# Side-chain swaps in a minibinder against a Caenorhabditis YccV-like domain-containing protein

Target, the YccV-like domain-containing protein: MTPSPRKATDEEAAESKDMEAEMSSEATGAYGMGQYTRQRAPEVQFRVGDVVLHEKYEIRGVIIGWDPHAMAPEDRLKEARKENEHLSTQPNYAILIDTRDRLTPQMSYVVQESLVLDKGTIWHPLLEKFFDGYDEDRQKYVMRPVYKKWYPDD

Starting binder: RNRDGFTKEQIKQLLKQAREVPNKHVKLMAAEVLEEMAKSGASEELKREVEEVKEETKRYLANQ

Predicted starting complex, target first:
């Protein structure tokens, strides 16, 4: 197997700024699964288990979660919106990044407009912790039922 | 494919990186996976780190 496309761009600087946007999430007090259900929203294009490509850095990944808009403290969202308001209102996706594209195993939180749907399997040491397997007919990963409950319509 | 696979240390670092991902489901999943790793024969260092992550996750969710 040949290595993935070499995309050792300066992605850490750009994605570090996105990841440094600390965000609150709604606390329910439950260390469980069912109280955090995400219903499909019309603007959300991708689903957990989808394989995607980041167009700018050409890195592959698989979606393990999403939010219908960026989850950040309001003061950070307002600062980001000053230049480009729609960026903070887009869906954002948590992605396991293919280790052929980024040798250090990592995750990223990426705006929807940066992503396109892709095909094929993903190499990542956490895959089996989140997914039961890959469905070749659907070209996506099947999330374990314990976690799928948060995204029931995905 | 990788040549040698990934070490437990790399996996631990990855799961702790989840603290910086602002998706509550990722934080909960990562804490749960770390706890599973600690129960299956982890070092005392890993167990301590898991408790730190769990406590941080609880505070994050409780402060919302």
């Amino acid at each position: 197997m040949t290595p993935s496309p070499r995309k050792a761009t300066d992605e850490e600087a750009a994605e570090s700024k996105d990841m440094e946007a600390e965000m609150s999430s709604e606390a329910t007090g439950a260390y469980g699964m069912g109280q955090y259900t995400r219903q499909r929203a019309p603007e959300v294009q991708f689903r957990v288990g989808d394989v995607v490509l980041h167009e700018k850095y050409e890195i592959r990944g698989v979606i393990i979660g999403w939010d219908p808009h960026a989850m950040a403290p309001e003061d950070r969202l307002k600062e980001a919106r000053k230049e480009n308001e729609h960026l903070s209102t887009q869906p954002n996706y948590a992605i396991l990044i293919d280790t052929r594209d980024r040798l250090t195993p990592q995750m990223s939180y990426v705006v929807q407009e940066s992503l396109v749907l892709d095909k094929g399997t993903i190499w990542h040491p956490l895959l089996e912790k989140f997914f039961d397997g890959y469905d070749e007919d659907r070209q996506k990963y099947v999330m374990r039922p314990v976690y799928k409950k948060w995204y029931p319509d995905d | 494919r990788n040549r040698d696979g990934f070490t437990k240390e790399q996996i631990k670092q990855l799961l702790k990186q989840a603290r910086e991902v602002p998706n509550k489901h990722v934080k909960l999943m990562a804490a749960e996976v770390l706890e599973e790793m600690a129960k299956s024969g982890a070092s005392e260092e890993l167990k301590r780190e898991v408790e730190e992550v769990k406590e941080e996750t609880k505070r994050y969710l409780a402060n919302q």

Every statement about binding below rests on a prediction, with structures and outcomes alike computed rather than measured.

## E32→W and Q64→V

In silico, this variant's affinity declined sharply relative to the starting design. Binder E32 had rested against target Y147, while binder Q64 had no stable partner. The variant could not be placed reliably, so crowding by the large indole ring remained only a possibility.

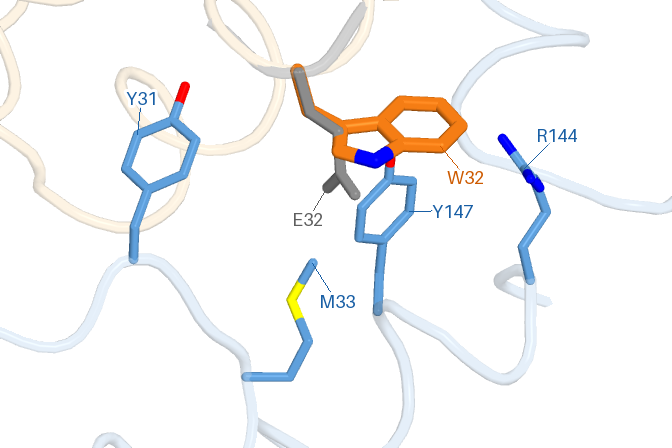
E32→W near target Y31, R144 and Y147, with the old side chain gray, the new one orange and target residues blue. In every panel, a dashed line is a polar contact in that particular model; the description keeps to bonds found in a majority of the models.

## L15→F and R19→N

Put simply, these swaps were predicted to make the binder stick far less tightly. L15 had touched target L126, but phenylalanine lost that contact, and position 19 engaged nothing in either form. The binder shifted, and its F6 left target P105 and P125, suggesting a wider disturbance of the nonpolar packing.

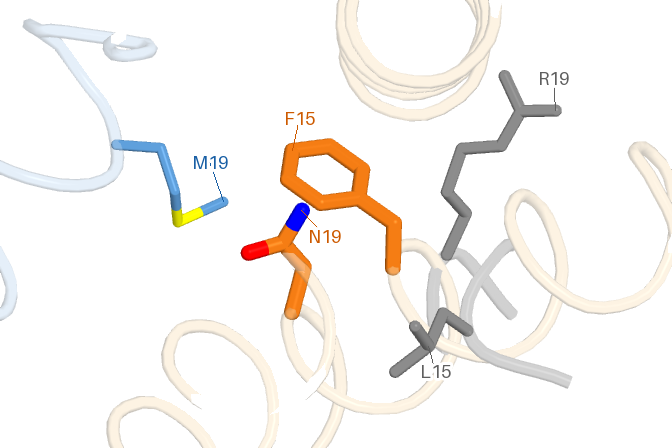
L15→F and R19→N, with target M19.

## N23→S and Y60→E

Modeling suggested that, upon these swaps, the binder lost much of its affinity. Its loop residue N23 had hydrogen-bonded to target D67 and the W66 backbone, whereas binder Y60 made no lasting contact. Serine may have been too short to bridge both partners, though no dependable structure emerged.

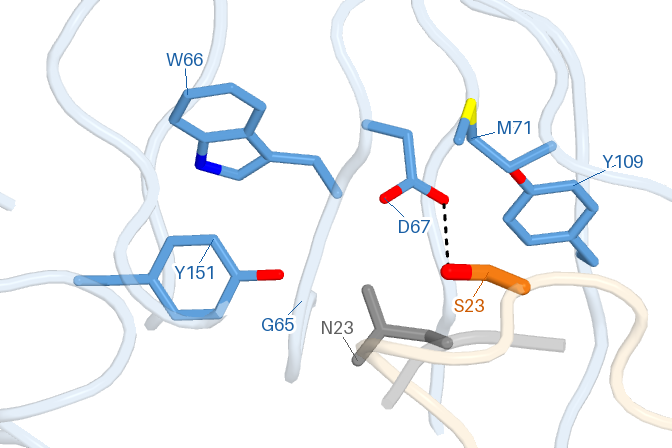
N23→S beside target W66, D67 and Y151.

## H25→W and M29→L

This variant's predicted affinity decreased steeply, and its placement was uncertain. In the binder's second helix, H25 had hydrogen-bonded to target Y151 and the Y36 backbone, while binder M29 lay among target F130, M143, Y147 and W150. Bulkier tryptophan or branched leucine could each have fitted this aromatic region poorly.

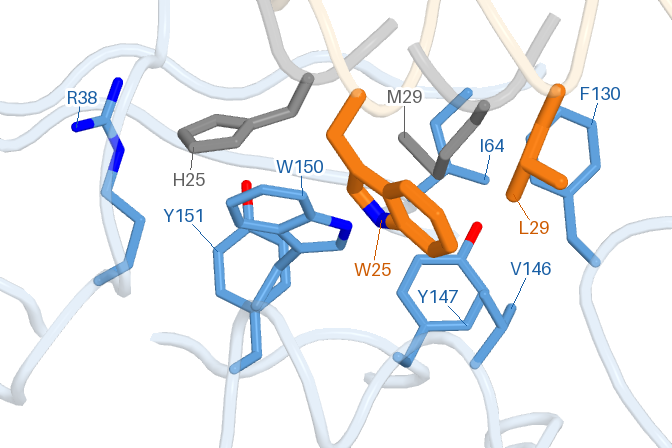
H25→W and M29→L among target F130, Y147, W150 and Y151.

## F6→R and Y60→I

In this variant, the modeled interaction was greatly weakened. The binder's loop residue F6 had lain against target P105 and P125. Arginine held neither, the binder moved, and its position 60 remained unengaged. Proline rings pair well with aromatic faces, which a flexible, charged side chain probably could not imitate.

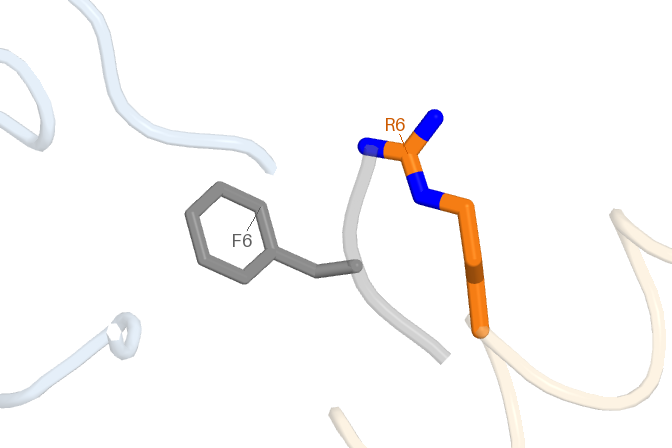
F6→R, with no target residue near enough to be drawn.

## L14→Y and V21→M

In silico, this variant's affinity improved over the running best, until then the starting design. In the first helix, Y14 met target M107 and L126, where leucine had met P105, Q106, H124 and L126. In the following loop, M21 kept valine's contact with target M107 and also reached A94 and Y109.

The longer side chains plausibly covered this nonpolar surface better as the binder resettled, although neither could be credited alone. Both swaps were carried forward.

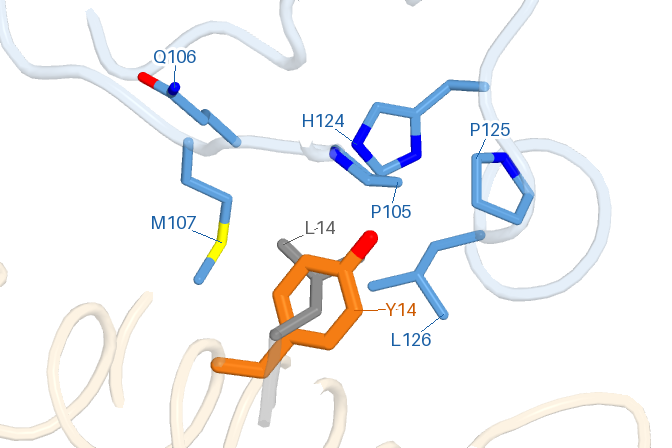
L14→Y near target P105, M107, H124 and L126.

## V26→I and A30→I

These second-helix swaps were predicted to make the binder hold much less tightly than the new running best. V26 had fitted against target I64, G65 and A94; isoleucine lost I64. Binder I30 picked up that residue while keeping alanine's contact with target M107. Binder N23 also lost a hydrogen bond to target Y151, hinting that added bulk disturbed the polar contacts nearby.

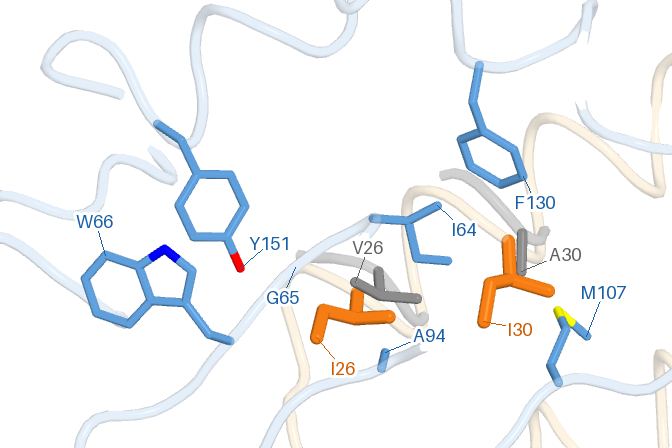
V26→I and A30→I near target I64, G65, A94 and M107.

## V26→I and A31→V

Modeling suggested a large loss of affinity upon these swaps. I26 kept valine's partners, and position 31 had none before or after. Yet the binder shifted, and its N23 again lost the bond to target Y151. The repetition pointed toward the extra carbon at position 26.

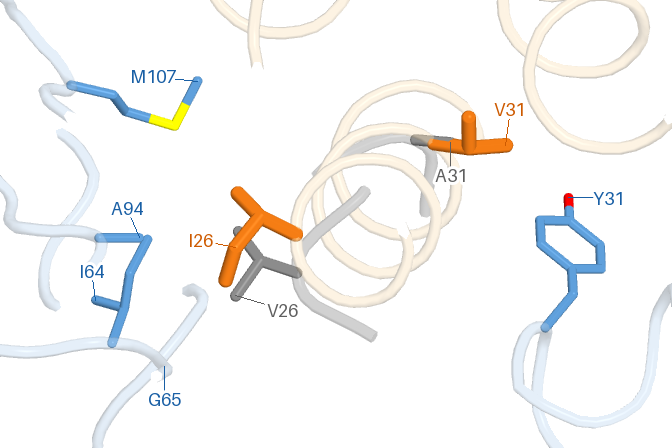
V26→I and A31→V with target Y31, I64, G65 and A94.

## E20→A and N23→S

This variant's computed affinity decreased markedly, leaving no trustworthy bound arrangement. Binder E20 had lacked a regular partner, but N23 had hydrogen-bonded to target D67, Y151 and the W66 backbone. Removing its amide, both a donor and an acceptor, was the likelier cause.

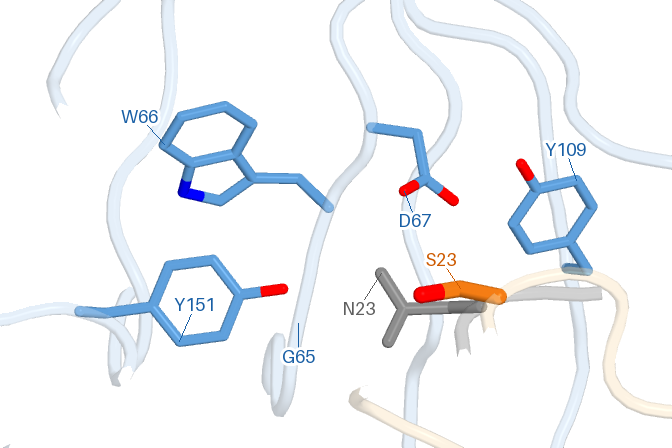
N23→S near target W66, D67, Y109 and Y151.

## Q10→V and V26→M

Here the predicted interaction was severely weakened, and the binder's position was unresolved. Q10, in its first helix, had only grazed target P105. Binder V26 had sat against small target residues, G65 and A94, which probably left little room for methionine.

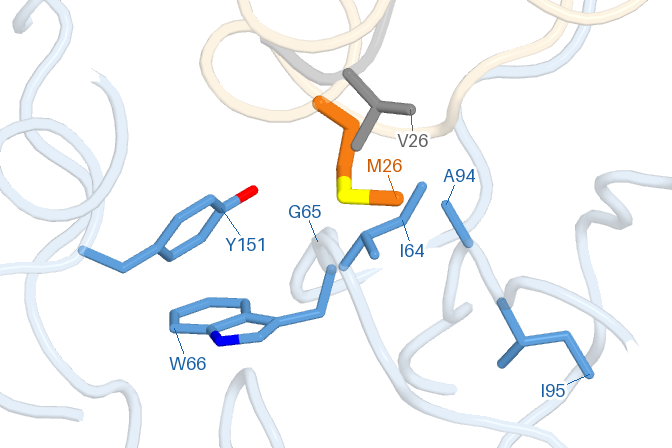
V26→M beside target I64, G65 and A94.

## A30→I and E51→Q

In silico, affinity rose above the running best with these swaps, and both were kept. Binder I30 touched target M107, as alanine had, perhaps burying more nonpolar surface. Position 51, in the third helix, stayed unengaged. Binder Q64 gained target Y36, while binder M21 lost target Y109.

The credit could not be divided, but I30 was evidently tolerated, further implicating V26→I in their earlier pairing.

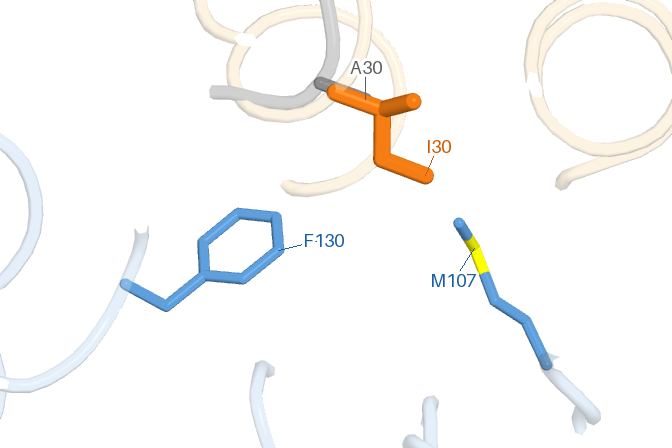
A30→I beside target M107 and F130.

## N23→S and V26→I

Put simply, this pair was expected to loosen binding greatly against the updated running best. Binder S23 hydrogen-bonded to target D67 and, backbone to backbone, M71, but lacked asparagine's bonds to W66 and Y151. Binder I26 slid from target I64 and G65 toward W66, D67 and Y109. The new contacts apparently did not compensate for the old.

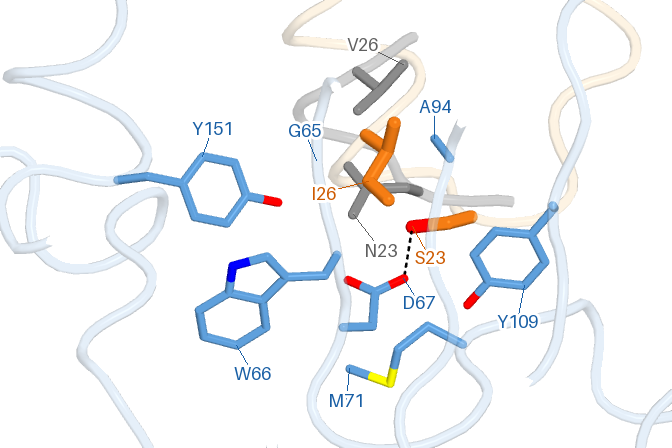
N23→S and V26→I among target W66, D67, M71, A94 and Y109.

## R3→P and K8→E

Modeling suggested that the binder roughly retained its affinity upon these swaps, and the running best stood. Neither position, in the opening loop and first helix, engaged the target before or after, which may explain the tolerance. Binder Q64 let go of target Y36 at little apparent cost.

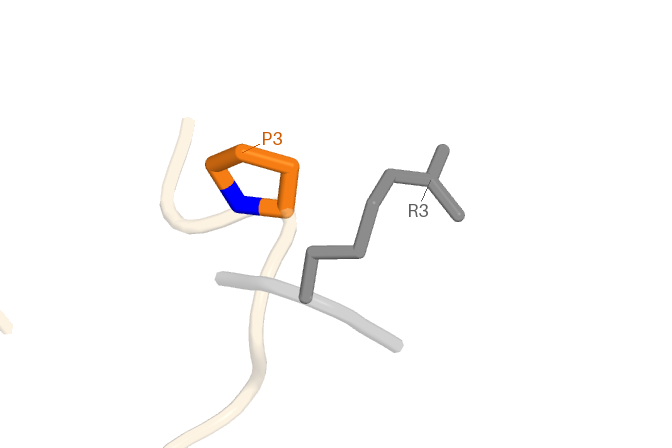
R3→P, with no target residue within drawing distance.

## Q10→E and E56→R

This variant's predicted affinity decreased substantially. Neither helical position held the target in either form, yet the binder shifted, parting its Y14 from target M107 and its Q64 from target Y36. The altered charges may have mattered, but direct contacts did not explain the loss.

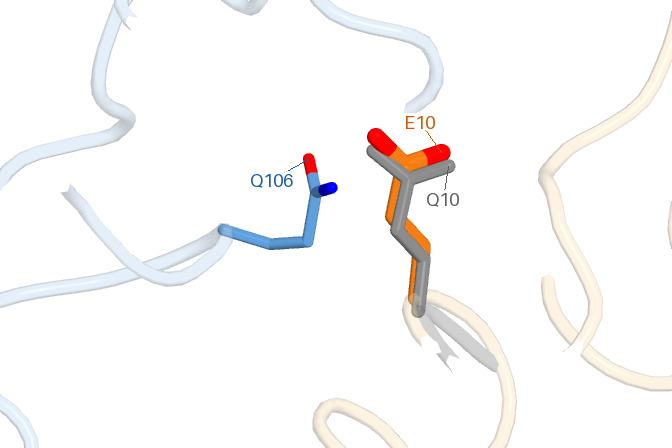
Q10→E near target Q106.

## M21→L and N63→V

In this variant, the computed interaction was much weaker. Binder M21 had reached target A94, whereas leucine only brushed M107, S108 and Y109. In the third helix, valine lost N63's faint contact with target Y36. The binder also moved. Leucine's shorter reach was a plausible cause, though it was not isolated.

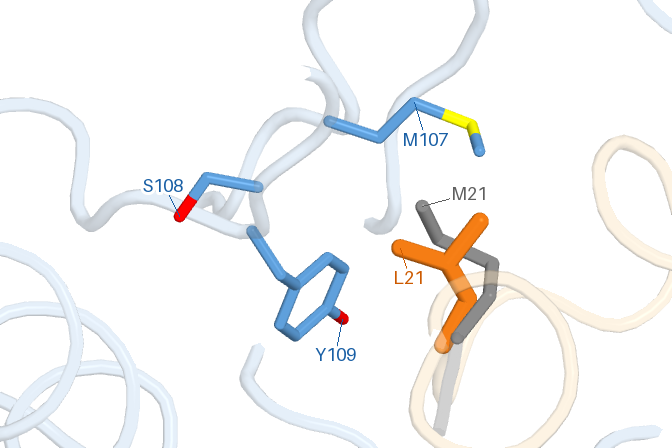
M21→L near target M107, S108 and Y109.

## V26→Y and N63→D

In silico, this variant's affinity fell far below the running best, and no reliable complex emerged. Binder N63 had merely skimmed target Y36, while binder V26 had nestled against target I64, G65 and A94. Tyrosine probably overfilled that site, consistent with the isoleucine and methionine variants.

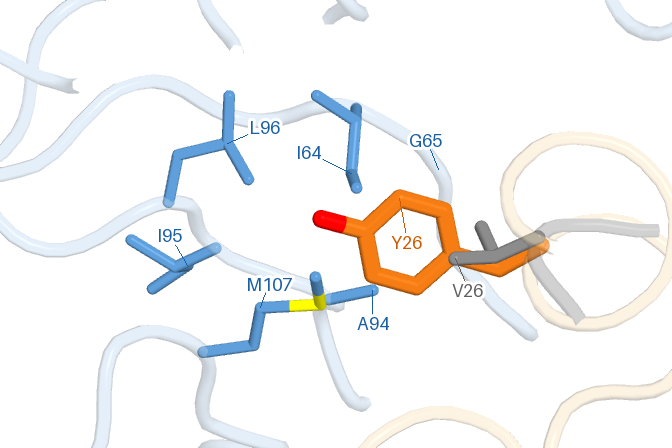
V26→Y among target I64, G65, A94 and M107.

## P22→I and K24→R

These swaps were predicted to make the binder stick much less tightly, with no clear placement. Its P22 had leaned on target M71 and Y109, while its K24 had no persistent contact. Losing proline's rigid ring may have loosened the loop that positioned binder N23.

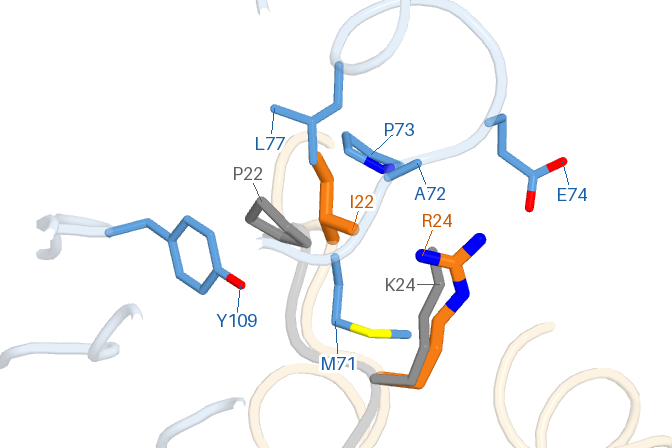
P22→I and K24→R near target M71, P73 and Y109.

## The resulting design and the target's preferences

The best design overall carried L14→Y, V21→M, A30→I and E51→Q. It was predicted to bind far better than the start, with a confidently modeled interface.

Final binder: RNRDGFTKEQIKQYLKQAREMPNKHVKLMIAEVLEEMAKSGASEELKREVQEVKEETKRYLANQ

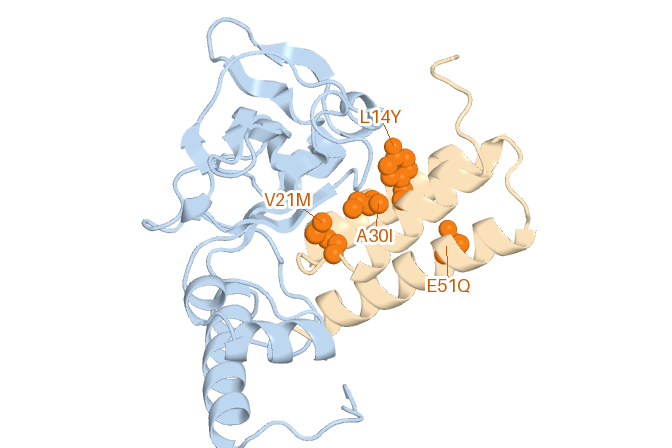
The whole final complex, with the target pale blue, the binder pale orange and side chains that differ from the start as orange spheres.

The predictions favored a largely nonpolar binder face around a few precise hydrogen bonds. Asparagine at binder position 23 linked target D67, Y151 and the W66 backbone, with a proline beside it at 22. Histidine at 25 and flexible methionine at 29 met the target's aromatic region around W150, and compact valine at 26 suited target I64, G65 and A94. Aromatic side chains at binder positions 6 and 14 covered the patch around target L126. Methionine at 21 reached target A94, and isoleucine at 30 met target M107.

The predictions disfavored enlarging binder V26, shortening N23 to serine, putting arginine at 6 or leucine at 21, and replacing P22 or the H25 and M29 pair. Bulky aromatics at 15 and 32 also accompanied large losses, and positions without contacts were not always safe to alter. Because every variant held two swaps, these preferences remained inferences, best supported at positions 23 and 26, where the result recurred in different pairings.